Fitting a minibinder to a PRD domain-containing protein

A surface that mixes charged, polar and oily side chains poses a double problem: a partner must cover the nonpolar patches without leaving the polar groups between them cut off from water and unpaired. The target here, a PRD domain-containing protein from Micrococcales, presents such a surface, built mostly from helices. All structures and binding outcomes described here are computed rather than measured.

The target sequence is: MDPTLQERLDIFRAMPAVPDEAVDLVAAELTRLDPAQTLTDDQAGSFVSHAVNALARLSAGDVSVEAPSDTVYQQVRDEDPQAEERARAFVERVQARLGRALPEAELKFITIHFAALAQHTRKEHP

The starting binder, 74 residues long, is: SLYLIKRYIGGKTMEYLEYDGEVDFYEVDVYEGNSYKLYEVKTKKEVEKIFKKYKKKNKPKTPLIIDVLVFPKR

Predicted starting complex, target first:
């Protein structure tokens, strides 16, 4: 794994309010998306940050996150409809493991960050 | 198209992609300890103000991650 991306995961794992399980689920999602472990922090860092913190908030029962702007979300959906599909699949895996459903606002943010991840990797092997 | 142009992690500022085109807006994501704040701003000056605000007040032992995404004009 890219050392800077690993450092990002390690920073979140050290935070008291971030459960190890949240970091483990996001690390597992990275492995699913990238079995060859070629992703770098500049490609996946924003996804890691949002996903880990969304899961930490979910585990704490925190539903206070406001949705992203509709303009941003619609632009992402128009440009990368697969990002929403990937986000929904991830949310389903989270619900199966943690027993809680992510709020719609969190799903929208995760969608945006899946789109960013896909965009950063589009110039390389699929 | 989204571009990650600036990142602050582990006390280091890392700059990745340069974007020279027209920008619709910047998204700045700030993670400080367990706190998350999202900013949408129109100018690079506003982005730099956010960096200065958080770097100035941040204690060395408190984790701080700032990610900047660029949303270009169509």
């Amino acid at each position: 794994m890219d050392p800077t991306l690993q450092e990002r995961l390690d920073i979140f794992r050290a935070m008291p309010a971030v459960p190890d399980e949240a970091v483990d689920l996001v690390a597992a999602e990275l492995t699913r998306l990238d079995p060859a472990q070629t992703l770098t922090d500049d490609q996946a860092g924003s996804f890691v940050s949002h996903a880990v913190n969304a899961l930490a908030r979910l585990s704490a029962g925190d539903v206070s996150v406001e949705a992203p702007s509709d303009t941003v979300y619609q632009q992402v959906r128009d440009e990368d409809p697969q990002a929403e599909e990937r986000a929904r699949a991830f949310v389903e895996r989270v619900q199966a493991r943690l027993g809680r459903a992510l709020p719609e606002a969190e799903l929208k943010f995760i969608t945006i960050h899946f789109a960013a991840l896909a965009q950063h990797t589009r110039k390389e092997h699929p | 198209s989204l571009y990650l142009i600036k990142r602050y992690i582990g006390g280091k500022t890392m700059e990745y992609l340069e974007y020279d085109g027209e920008v619709d807006f910047y998204e700045v994501d700030v993670y400080e300890g367990n706190s998350y704040k999202l900013y949408e701003v129109k100018t690079k000056k506003e982005v730099e103000k956010i960096f200065k605000k958080y770097k100035k007040k941040n204690k060395p032992k408190t984790p701080l991650i700032i990610d900047v995404l660029v949303f270009p004009k169509r």

The binder meets the target with its strands and loops. Each step mutates the parent sequence, meaning the best design so far, and only a predicted improvement replaces it.

The first step, D67A, removes a carboxylate on the binder's fifth strand that forms a salt bridge with target R8. The variant has lower predicted affinity than the parent sequence and is set aside. It has no reliable modelled pose, but a likely cause is that alanine cannot pair with the arginine.

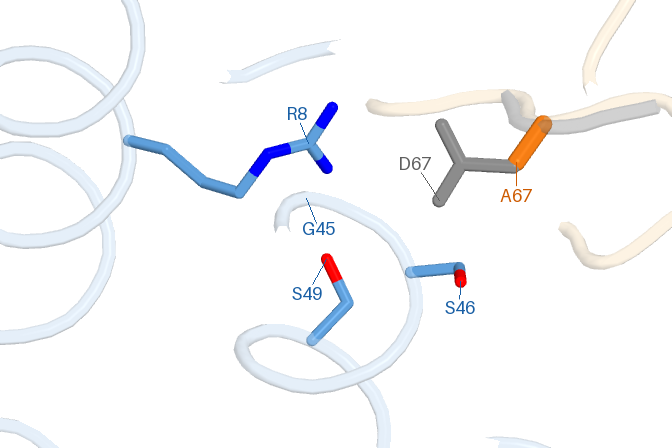
D67A is laid onto the parent's pose, with the old side chain gray, the new one orange, and target R8, G45, S46 and S49 blue. Here and below, any dashes link polar atoms that lie close in one sampled model; some don't hold up in repeat predictions, and the text doesn't count them.

L2W+D67K changes the same aspartate along with binder L2, a loop residue that rests against target A116 and makes a backbone hydrogen bond to Q119. In silico, the pair should lower affinity, and it is not kept. The pose is uncertain. Lysine may be repelled by target R8, although its effect cannot be separated from that of the bulky tryptophan.

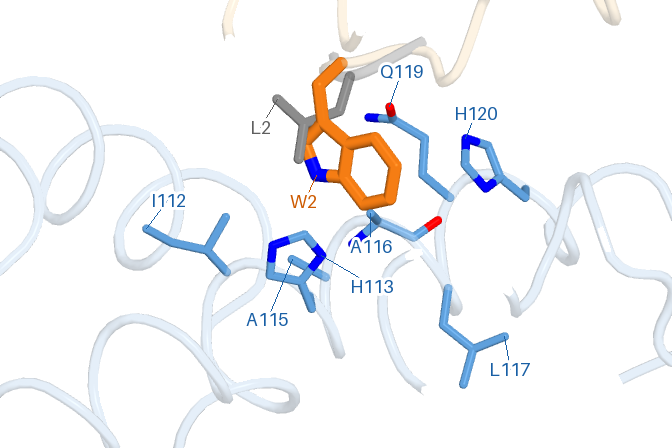
L2W is laid onto the parent's pose near target H113, A116, Q119 and H120.

L2F alone exchanges that leucine beside target A116 for an aromatic ring. Placed in the parent sequence, it leaves predicted binding about where it was, so leucine stays. The position seems to tolerate a larger hydrophobic group, though the ring cannot be located with confidence.

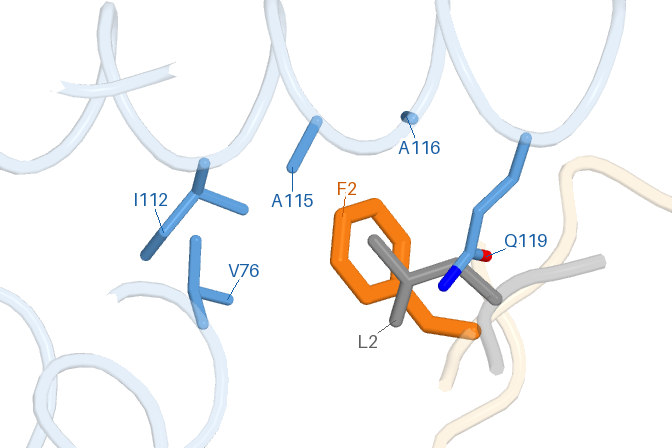
L2F is shown with target V76, I112, A116 and Q119.

F71Q puts an amide in place of a fifth-strand phenyl ring that lies against target V72. Compared with the parent sequence, this binder shows a loss of predicted affinity and is dropped. No dependable pose emerges, but polar glutamine is presumably a poor cover for valine, whose side chain offers no hydrogen bond.

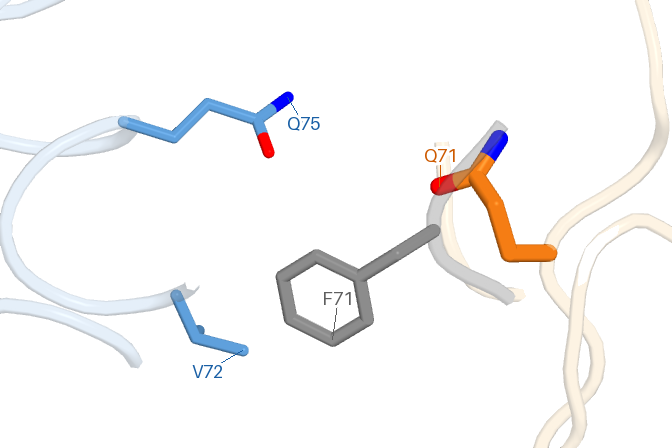
F71Q is shown with target V72 and Q75.

On the same strand, I65E replaces an isoleucine that contacts target R8 and F12. The computed outcome for binding is a loss, and isoleucine remains. The geometry is unresolved, but a nearby arginine does not guarantee a useful salt bridge: stripping water from a carboxylate beside a phenyl ring may cost more than the pairing returns.

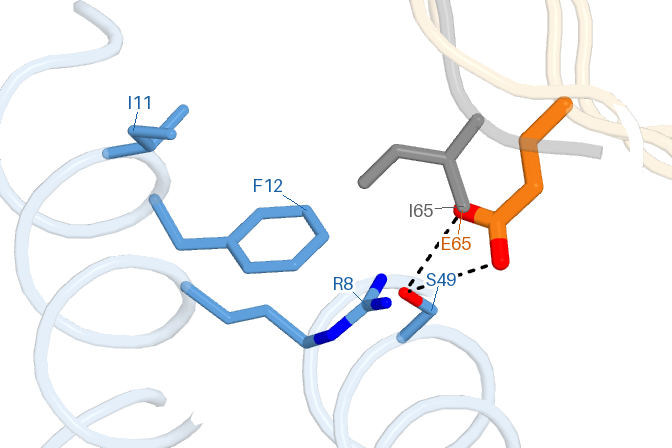
I65E is shown with target R8, I11, F12 and S49.

Y3M+F71W alters a first-strand tyrosine that grazes target Q119 and H120, together with the phenylalanine on target V72. Predicted affinity increases greatly, and the variant becomes the parent sequence. Binder W71 reaches target I112 as well as V72, while M3 only brushes target H120. The pose also shifts, bringing binder L2, L4 and Y31 against target H113, G45 and M15, respectively, while binder F25 leaves target V72 and binder Y31 leaves target H50. A broader nonpolar contact from the indole would agree with the glutamine result, but neither mutation can be credited alone.

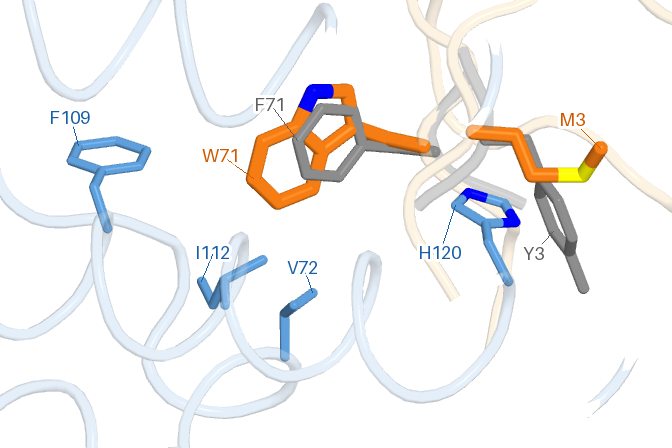
Y3M+F71W is shown with target V72, F109, I112 and H120, the old binder laid onto the new pose.

S1K+L4F replaces a serine that now hydrogen bonds to target Q119 and a first-strand leucine lying over target G45 and S46. In silico, these mutations should lower affinity sharply, and both are discarded. With no trustworthy pose, the cause is open: lysine may forfeit the hydrogen bond, or a rigid ring may fit badly so close to the target helix.

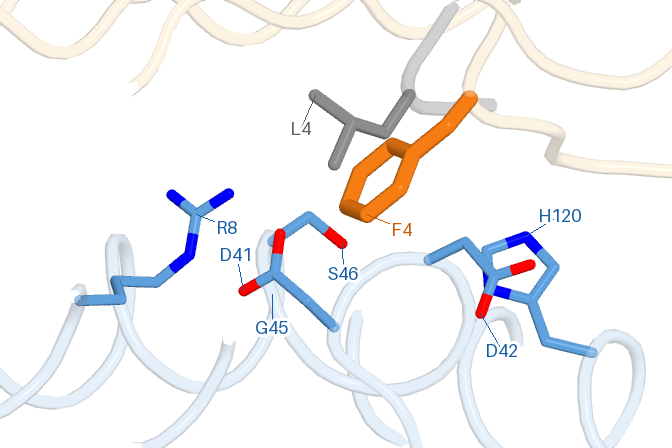
L4F is shown with target R8, D41, D42, G45 and S46.

G33A adds a methyl group to a binder loop that skims target M15 and P16. In the parent sequence it shifts predicted binding favorably, and it is carried forward. Alanine still makes only light contact, now extending to target A17. Elsewhere, binder L2 gains a backbone hydrogen bond to target H120, and binder N34 leaves target P16. Since alanine allows fewer backbone conformations than glycine, the benefit may come from a steadier loop.

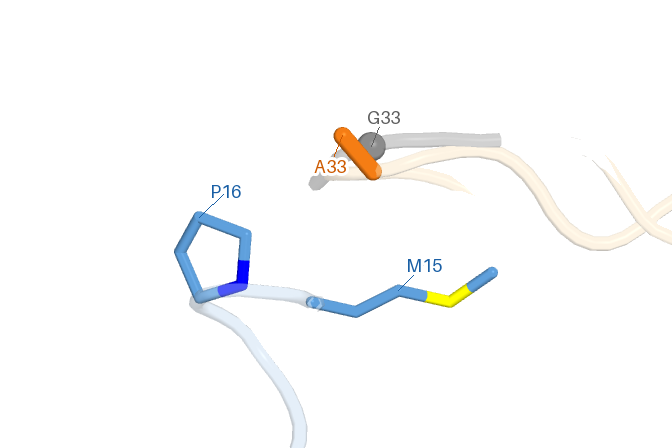
G33A is shown with target M15 and P16.

Y16L+E32R+A33G restores that glycine, replaces a loop tyrosine resting on target D42, and reverses the charge of a glutamate that grazes target M15. Compared with the parent sequence, the variant shows a large loss of predicted affinity and is not kept. Binder L16 still meets target D42, R32 finds no steady partner, and G33 brushes only target M15. Binder L2, M3 and Y31 lose their packing against target H113, H120 and M15, respectively. Giving up the alanine probably contributes, but the other mutations may share the cost.

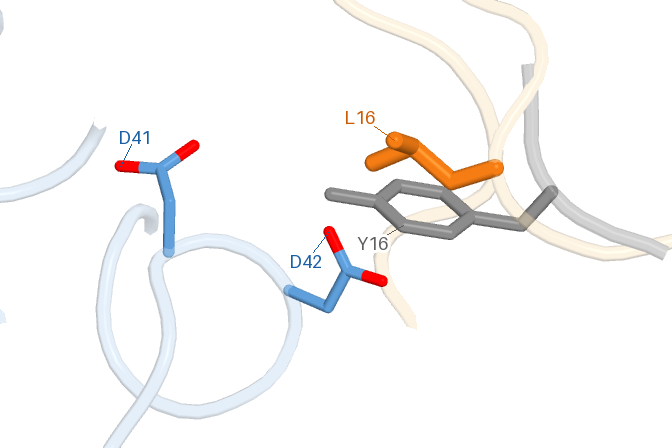
Y16L is shown with target D41 and D42.

L2A+D29A shortens the leucine that touches target H113 and bonds through its backbone to H120, and also a third-strand aspartate hydrogen bonded to target H50. The predicted outcome is a large loss of binding, so the parent sequence stands. Neither alanine holds a lasting contact, and binder M3, Y31 and R74 also lose interactions. Methyl groups are probably too short to reach the histidines, although which truncation matters more is unknown.

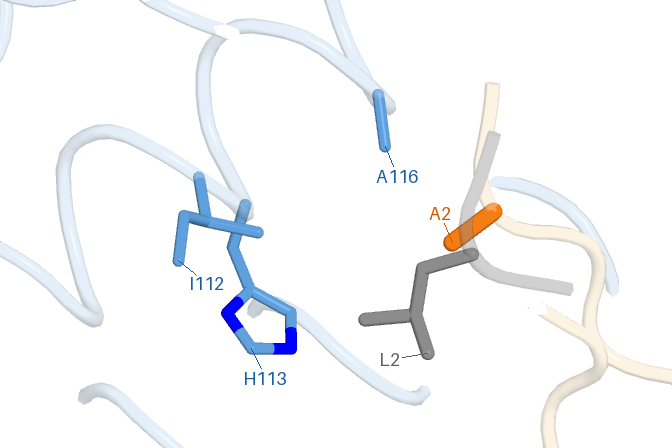
L2A is shown with target I112, H113 and A116.

D67N keeps the shape but removes the charge of the aspartate, which now pairs with target R8 and hydrogen bonds to S49. The variant's computed affinity falls far below that of the parent sequence, and aspartate is retained. No pose is reliable, yet alanine, asparagine and the lysine-containing pair all point to the negative charge as the important feature.

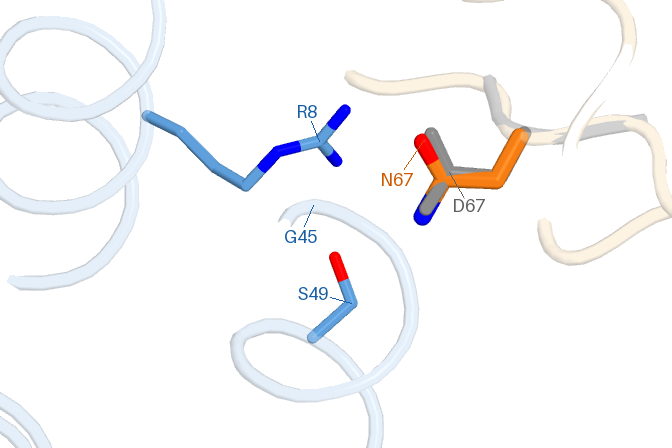
D67N is laid onto the parent's pose near target R8, G45 and S49.

I9L moves the branch point of a first-strand side chain that lies against target R8. In silico, it should raise affinity, and it joins the parent sequence. Leucine contacts target T4, E7, R8 and I11, while binder R7 takes over from Y16 in lying against target D42. The two isomers are similarly hydrophobic, so shape is the likely reason: branching farther from the backbone seems to let leucine span successive turns of the target helix.

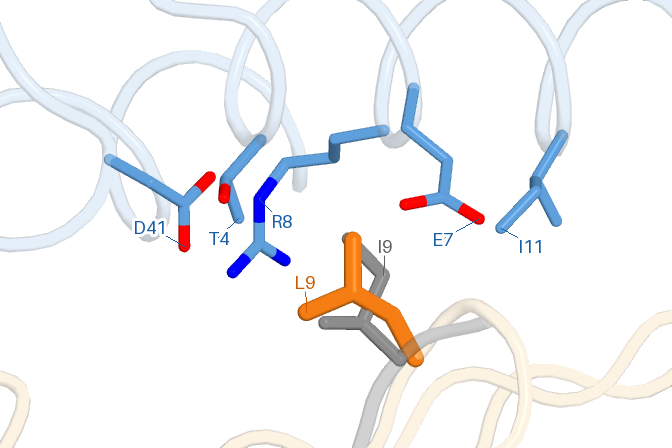
I9L is shown with target T4, E7, R8, I11 and D41.

L2I+D24E+L64I changes the leucine beside target H113 and H120, an aspartate with no steady target contact, and a loop leucine that brushes target I11. Placed in the parent sequence, the set shifts predicted binding unfavorably and is dropped. Binder I2 preserves the leucine's contacts, while E24 and I64 have no lasting ones. Binder S1, Y16 and P63 gain contacts, but L4 leaves target G45 and S46, and binder R7 no longer lies against target D42. These mixed changes do not clearly explain the result.

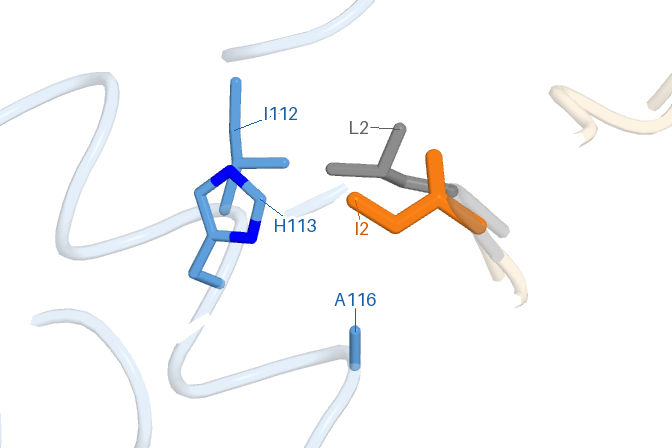
L2I is shown with target I112, H113 and A116.

L4H+E32V+E48K replaces the leucine over target G45 and S46, the glutamate grazing target M15, and a glutamate in the binder's helix with no steady target contact. Compared with the parent sequence, this binder shows a large loss of predicted affinity and is set aside. Histidine only skims target R8, D41, D42 and S46, and neither valine nor lysine engages the target. Binder Y16 and D29 gain hydrogen bonds, but L9 and M14 both leave target T4. A polar ring may seat the first strand less well than leucine does.

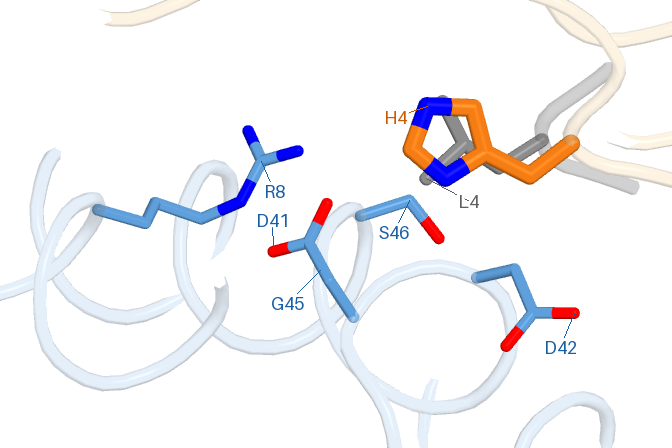
L4H, from L4H+E32V+E48K, is shown with target R8, D41, D42, G45 and S46.

L4H+F25Y+K55A combines the same leucine replacement with mutations at strand and helix positions that lack steady target contacts. The computed outcome is a loss of binding, and the parent sequence is unchanged. Here histidine does rest on target G45 and S46, while tyrosine and alanine remain unengaged. Binder L9 and M14 again leave target T4. The repeated disturbance implicates histidine, although L4H is not tested alone.

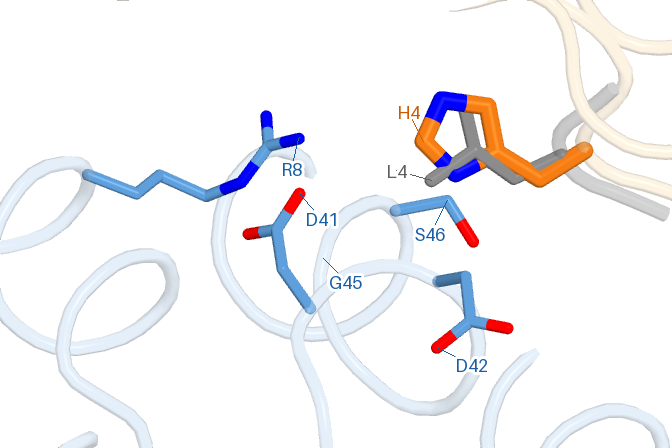
L4H, from L4H+F25Y+K55A, is shown with target R8, D41, D42, G45 and S46.

R7K+M14Y+E32S changes a first-strand arginine salt-bridged to target D41 and D42, a second-strand methionine on target T4, and the glutamate near target M15. The variant's predicted affinity increases, and it becomes the parent sequence. Lysine keeps the salt bridges and lies against target D41, still close to the like charge of target R8. Tyrosine and serine only graze target T4 and M15, and binder L69 replaces L4 against target S46. The contacts offer no clear explanation, and no single mutation can take the credit.

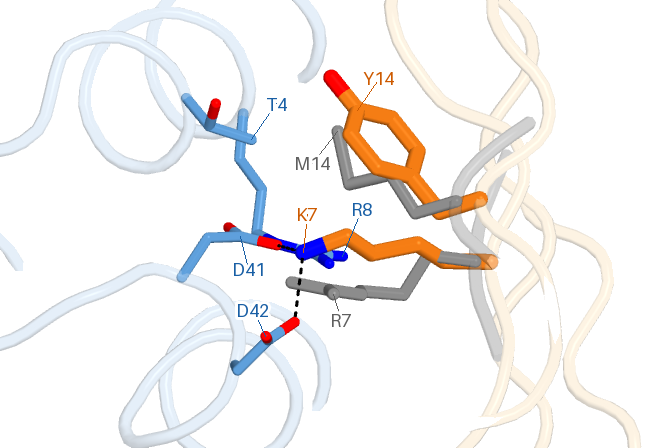
R7K and M14Y are shown with target T4, R8, D41 and D42.

The best design overall carries Y3M+R7K+I9L+M14Y+E32S+G33A+F71W. It is predicted to bind far better than the starting binder, with a confidently modelled interface.

Its sequence is: SLMLIKKYLGGKTYEYLEYDGEVDFYEVDVYSANSYKLYEVKTKKEVEKIFKKYKKKNKPKTPLIIDVLVWPKR

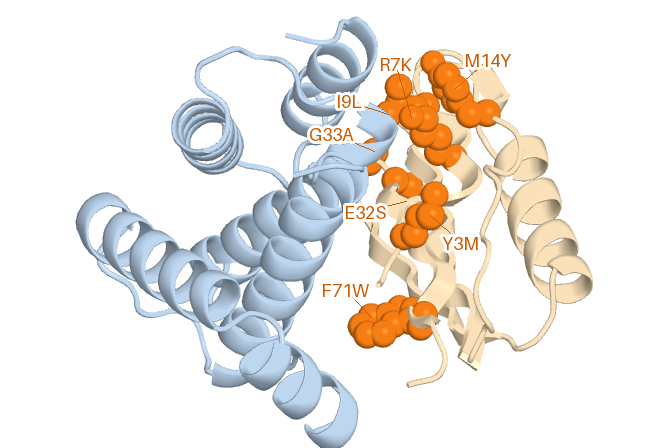
The whole final complex has the target in pale blue, the binder in pale orange, and side chains that differ from the start as orange spheres.

For this target, the predictions favor a fifth strand that sets a negative charge among hydrophobic side chains. Binder D67 pairs with target R8 and S49, flanked by a nonpolar residue at position 65 for target I11 and F12 and a large aromatic at 71 for target V72 and I112. On the first strand, they favor leucine at 9 along the helix bearing target T4 and R8, leucine at 4 over target G45, and a retained positive charge at 7 facing target D41 and D42. A sizeable hydrophobic residue at binder position 2 covers target H113, and alanine is preferred to glycine at 33. Binder Y31, E27 and R74 also carry modelled contacts, though their requirements are untested.

The predictions argue against neutralizing binder position 67, placing an acid at 65, or making 71 polar. Less certainly, because these mutations come in combinations, they also disfavor a ring at position 4 and trimming positions 2 and 29 to alanine.